# Mutations in a minibinder against an SCP domain-containing protein

An exposed β-strand edge offers backbone hydrogen bonds to almost any partner strand, so recognition depends on the side chains around it. On this SCP domain-containing protein from Paracoccaceae, the edge lies between an aromatic loop and a helical surface of mixed nonpolar and acidic character, and a binder has to accommodate both.

Target sequence: MKTISALALCGALVLSACASTTEVALGPDGKPLPQVYKIGPGQQSEVTYRLLDSVNTLRQAKGAAPLQLNSELTAAAATHARDMSVQNRPWHFGSDGSSPLLRVQRSGYGGKLKGELISETYQTELETLAAWMEQKDTRDIVLDPTATDLGFAWYQEPQGKIWWTVVTGAAGPMAVAGL

Starting design, a 63-residue minibinder: MKIRIYMFSAETGKIGLFIVEDDDDDSSSSSSLSSEEEEEKRRYREYQRAALEEYRRRLRRRQ

Backbone model:
């Protein structure tokens, strides 16, 4: 029988909030250790839906319709996330000179590109979203009421650096409204 | 710590780089960026200009 004090209960409460995607561990002094956030192969859906649900919660608060995850936009995002890692450059142009528009067209997406968001960081998808919400120009892409679709992907280098990419689009009226 | 965030808007053609940081770095009235941060911002402005010109050129080709 272990003498577990109230400290164990407090510790469990903190860890249970992010059990599947723990981003920071505590050191002996109770302060966060500098840990590398790693996304394992079994966590792809969890990370994706955590971001999508957070985006859609923020959109609902502003009266915007939720975004739907789109496979073509996700493929465009995944291609660019890896390409930025290969280039070691956080910018909107591919190594082949492609723009976000060309990449979305190449993916076969049937709607119109609305925007692309990038970050190069060691932090989580939710911290990255919070950073995008801090600035009006990036926030406006997240909250654009005319967007209907979201593609989301990342590439994490072996040392832990993550290249995040979100691509938003607007599907045709028939696909959304159905009237 | 500093997080670099980037955006492209297809509607306006705007490209942006923003650095989100803790307030610790701006505790005094005199703001100081390292030489590397200033060069990074300068390079990104050149990138913005080139990217906007290419975006406008592609729109013209659609006509």

All structures and outcomes here came from a structure prediction model, and none was tested experimentally.

The binder's first strand paired with target E116 and I118, its second lay against target Q135 and D137, and its helix covered target W91 and F93. Each mutant was compared with the template, the best design up to that point. All mutations refer to the binder.

## I5V

I5, in the first strand, contacted target A131, W132, Q135 and T138. The mutant was a better predicted binder and became the template. Valine kept these neighbours except Q135, while binder Y44 and Q48 reached target W91 and H92, respectively. The smaller, still β-branched side chain may have let the binder settle closer.

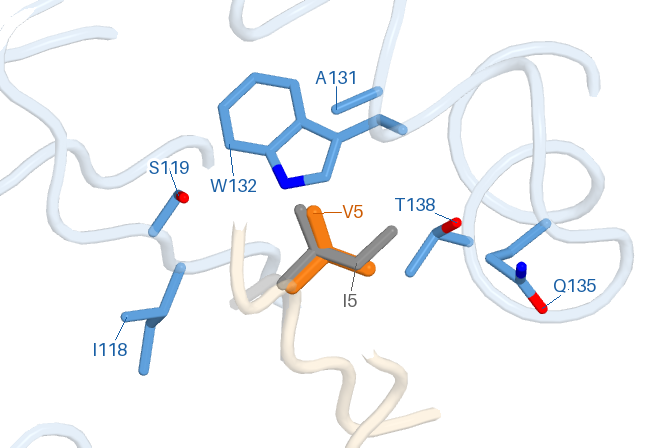
I5V near target A131, W132 and T138, with the old side chain gray, the new one orange and target residues blue. The close-ups each come from a single predicted structure, whose polar contacts are dashed; only those that persist from model to model count as bonds in the text.

## A10L

A10, in the loop after the first strand, lay against target L113 and K114 and hydrogen-bonded to the K114 backbone. Leucine greatly underperformed in silico and was discarded. No reliable binding mode emerged, perhaps because such close backbone pairing leaves little room for a larger side chain.

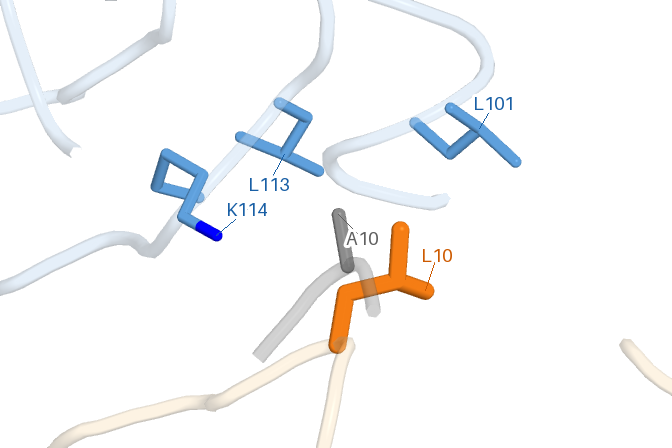
A10L beside target L101, L113 and K114.

## S9D

S9, in the first strand, only grazed target K114 and I141. The modelled interface improved, and the mutation was kept. Aspartate brushed K114 without forming a salt bridge, and binder Q48 lost target H92, so the contacts did not explain the gain.

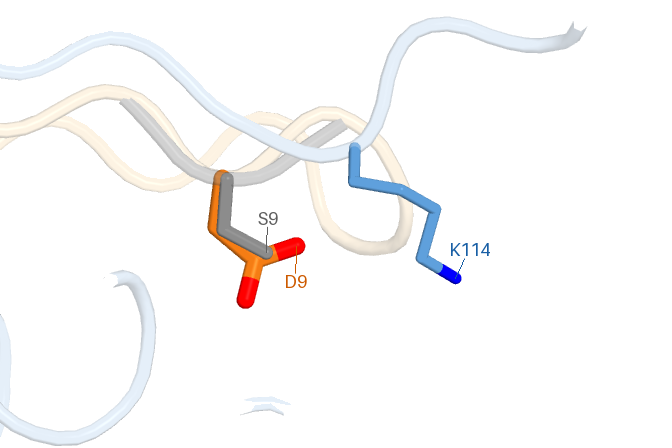
S9D beside target K114.

## R4E+Y6W+F18Y+D22N

In the first strand, R4 made a backbone hydrogen bond to target S119, while Y6 contacted target P90 and paired with I118. Second-strand F18 rested on target Q135 and D137, and loop residue D22 had no regular partner. The mutant was predicted to bind more weakly and was dropped. The strand pairing survived, and W6, Y18 and N22 added hydrogen bonds to target P90, D137 and Q123, respectively, but binder Y47 lost target W91. The new bonds may not have repaid the cost of shedding water, though no single mutation could be blamed.

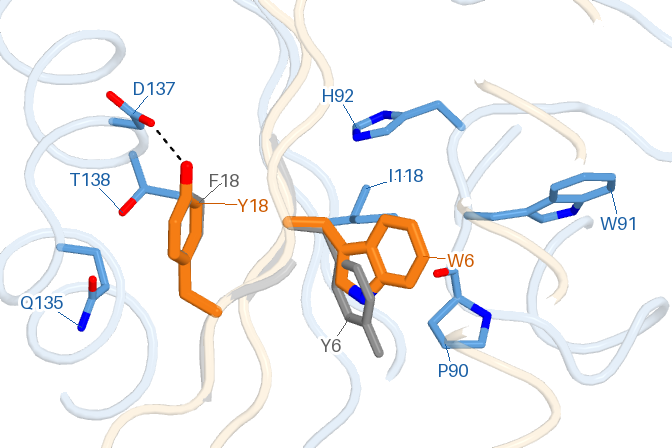
Y6W and F18Y among target P90, W91, H92, Q135 and D137.

## F18H

The F18 ring lay across target Q135 and D137. Histidine made a far poorer predicted binder, and the template was unchanged. The complex could not be modelled with confidence, suggesting that a large, wholly nonpolar ring matters here, for the interface or for the binder's own fold.

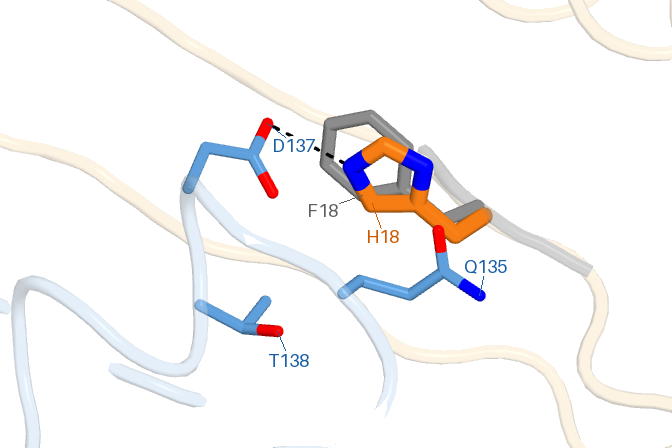
F18H near target Q135, D137 and T138.

## F18K+V20I+D22E+Y55R

Besides F18 on target Q135 and D137 and the unengaged D22, this set replaced second-strand V20, on target A131, E134 and Q135, and helix residue Y55, on target L101. It was predicted to destabilize the complex severely and was rejected. No dependable placement was found. Exchanging two aromatic rings for charged chains was a plausible cause, but the effects could not be separated.

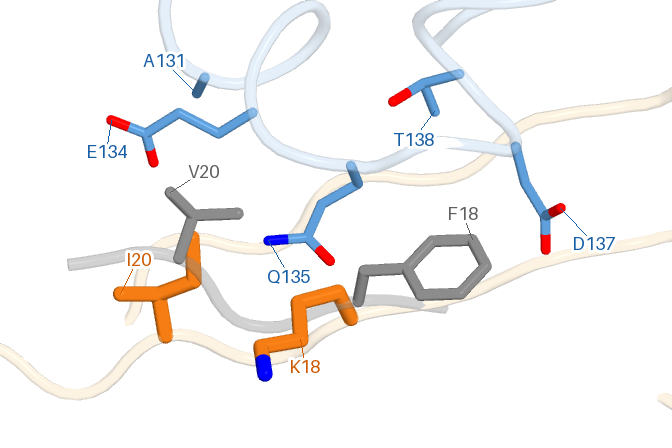
V20I and F18K near target A131, E134, Q135 and D137.

## M7K+S30N+Y47D+L52V

First-strand M7 contacted target D137, T138 and I141, with a backbone hydrogen bond to H92. In the helix, Y47 touched target W91. Neither loop residue S30 nor helix residue L52 had a steady partner. The mutant was predicted to bind much more tightly and became the template.

K7 kept the backbone bond and the T138 contact, and took over a salt bridge to target D137 from binder K14. V52 reached target F93, D47 grazed target R89, N30 stayed free, and binder F8 lost target L113. A charge pair anchored on the paired strand and extra nonpolar cover for F93 could both have helped, but neither was tested alone.

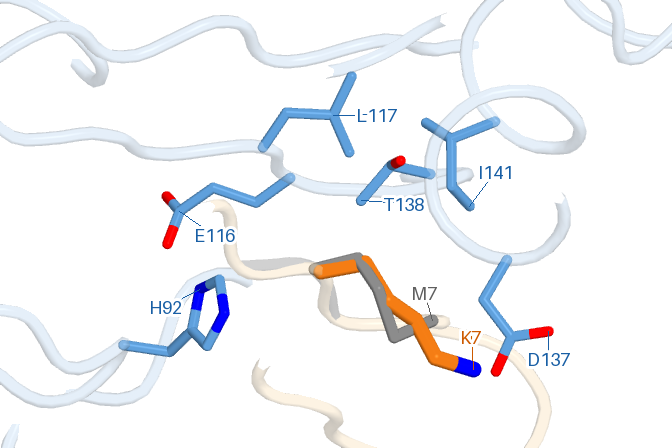
M7K among target H92, D137, T138 and I141.

## A51F

Helix residue A51 sat against target F93. With phenylalanine the modelled interface deteriorated sharply, so alanine stayed. The ring reached target H92, F93 and P100, and binder D47 formed a salt bridge with target R89. However, binder Y44 and Q48 lost target W91, and V52 lost F93. The added bulk probably levered the helix out of position.

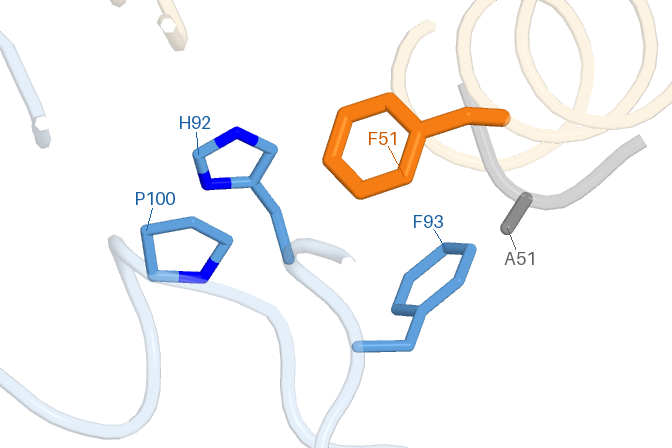
A51F against target H92, F93 and P100.

## Y44W

Y44, in the helix, leaned on target W91. The tryptophan mutant was a much poorer predicted binder and was set aside. Its position on the target was uncertain; the larger indole may not have fitted beside W91.

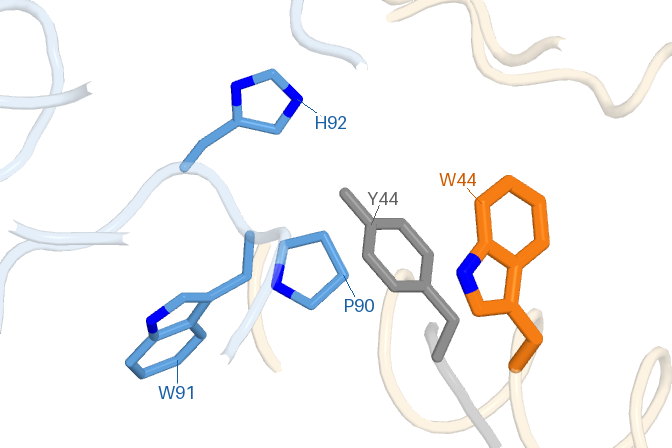
Y44W, laid onto the earlier design's pose, near target P90, W91 and H92.

## M1L+Y6H+F18A+Y55F

N-terminal M1 skimmed target Q123, while Y6 contacted target P90, I118 and S119. F18 covered target Q135 and D137, and Y55 met target S99 and L101. The combination underperformed badly in silico and was not kept. It yielded no trustworthy complex. Shrinking the rings at 6 and 18 may have removed too much packing, although their individual roles were unresolved.

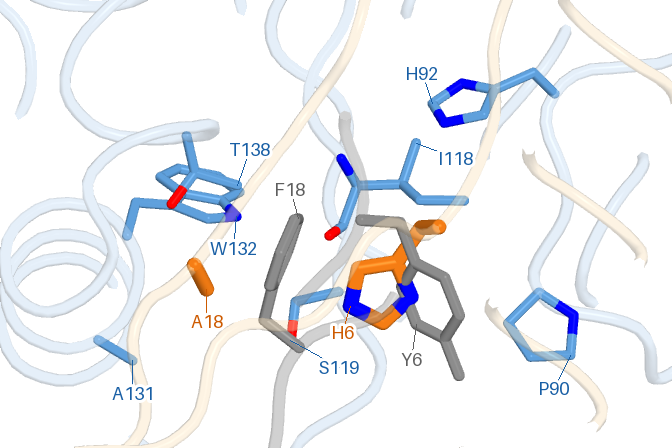
Y6H and F18A, laid onto the earlier design's pose, with target P90, I118, W132 and T138.

## D25P

D25, in the loop leading to the helix, made no lasting target contact. Predicted binding was essentially unchanged, and the template stood. Proline also stayed clear of the target, and the loop apparently tolerated its rigidity.

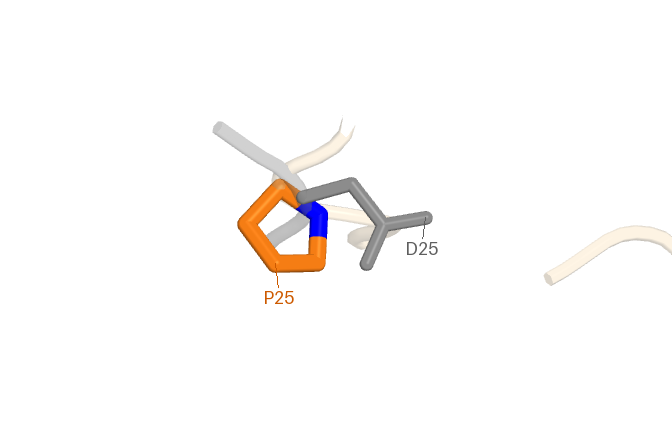
D25P, with no target residue close enough to draw.

## D22L

D22, earlier in that loop, also lacked a steady partner. Leucine was predicted to weaken binding greatly and was discarded. It added contacts with target E127, A130 and A131, which did not account for the loss. Every mutant replacing D22 fared worse, so aspartate may help shape the loop, though only this one isolated the position.

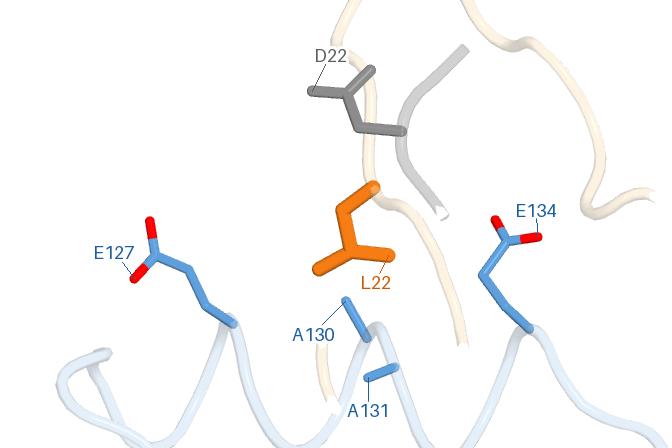
D22L near target E127, A130 and A131, with the old binder laid onto the new pose.

## I19F

Second-strand I19 had only a glancing contact with target Q135. The mutant performed about as well as the template in silico and was not adopted. F19 was equally peripheral. Binder V5, E11 and Q48 gained interactions with target Q135, K114 and H92, respectively, while Y44 lost target W91, changes that may have offset one another.

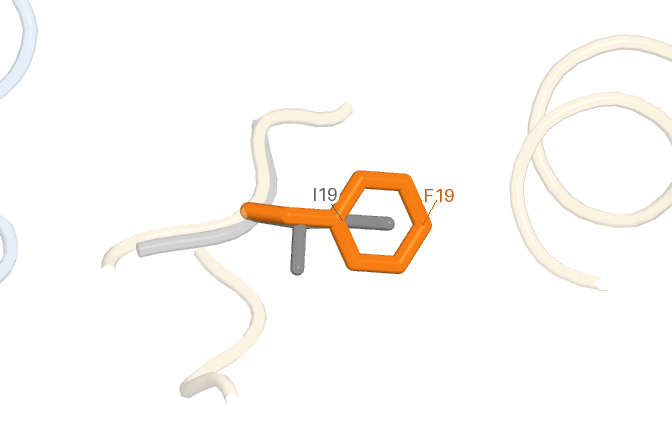
I19F, with no target residue within drawing range.

## M1P

M1 lightly touched target Q123. Proline was predicted to destabilize the complex markedly, and methionine was retained. P1 had no steady partner, but losing so faint a contact hardly explained the outcome.

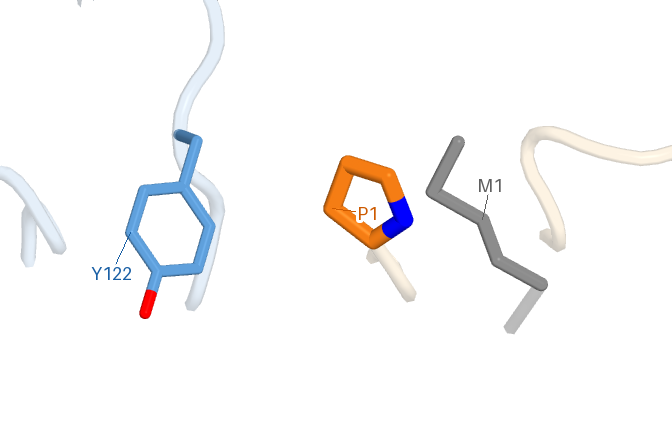
M1P near target Y122, with the old binder laid onto the new pose.

## D26L

Loop residue D26 did not engage the target. The modelled interface neither improved nor deteriorated, leaving the template in place. Leucine found no partner either, consistent with a position exposed to solvent.

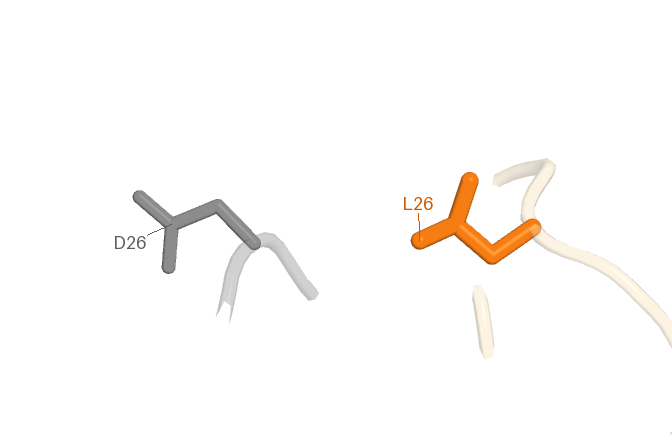
D26L, with the old binder laid onto the new pose and no target residue near enough to draw.

## D9H

D9 just reached target K114. Histidine gave a comparable predicted binder and was not carried forward. It contacted target I141, while binder F18 gained target T138. A negative charge therefore seemed dispensable at position 9.

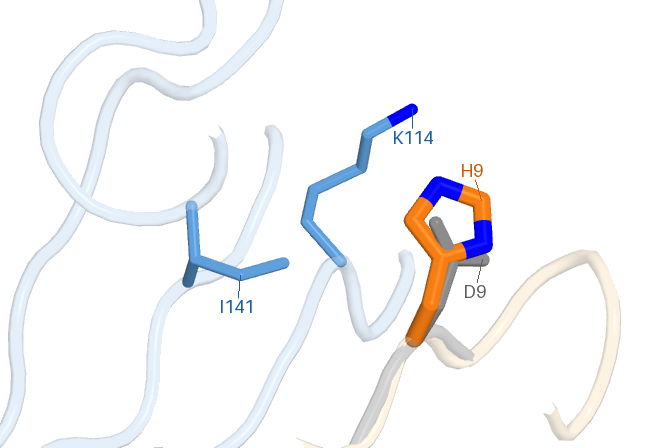
D9H near target K114 and I141.

## K7Y

K7 formed a salt bridge with target D137, contacted T138 and hydrogen-bonded through its backbone to H92. The tyrosine mutant was predicted to bind far more weakly and was rejected. No convincing complex was obtained. Since uncharged methionine had been accommodated earlier, the rigid ring probably did harm beyond removing the charge.

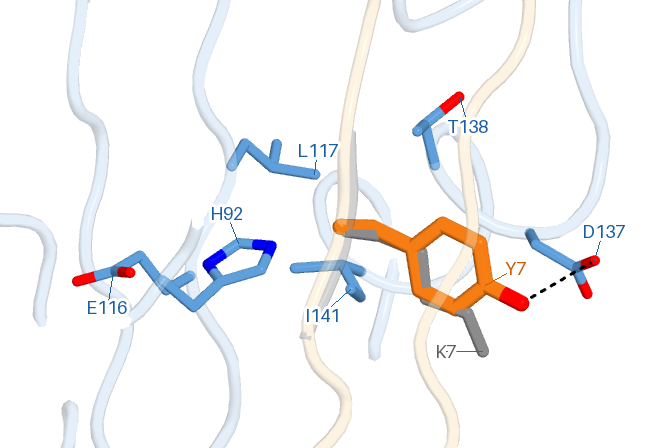
K7Y among target H92, D137, T138 and I141.

## The resulting design

The best design carried I5V+M7K+S9D+S30N+Y47D+L52V. It was a far better predicted binder than the starting design, with a confidently modelled interface.

Final sequence: MKIRVYKFDAETGKIGLFIVEDDDDDSSSNSSLSSEEEEEKRRYREDQRAAVEEYRRRLRRRQ

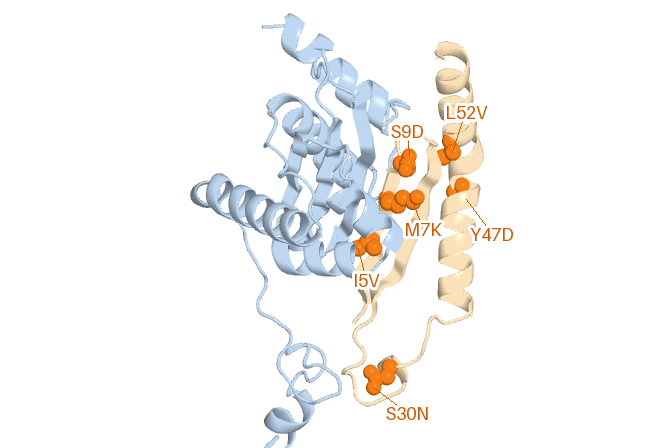
The final complex, with the target pale blue, the binder pale orange and side chains that differ from the start as orange spheres.

## What the target asks of a binder

The predictions favored a strand whose backbone at Y6, F8 and A10 paired with target I118, E116 and K114, respectively. Along it, they favored valine at 5 against target A131, W132 and T138, a flexible lysine at 7 beside target D137, and a small residue at 10. Binder Y6 and F8 supplied rings near target P90 and H92, while second-strand F18 covered target Q135 and D137. In the helix, the preferred arrangement put Y44 on target W91, and the compact A51 and V52 on target F93.

The models argued against added bulk at binder positions 7, 10, 44 and 51, against replacing F18 or D22, and against proline at 1. Positions 9, 19, 25 and 26 tolerated the substitutions tried. Extra contacts alone did not ensure tighter predicted binding.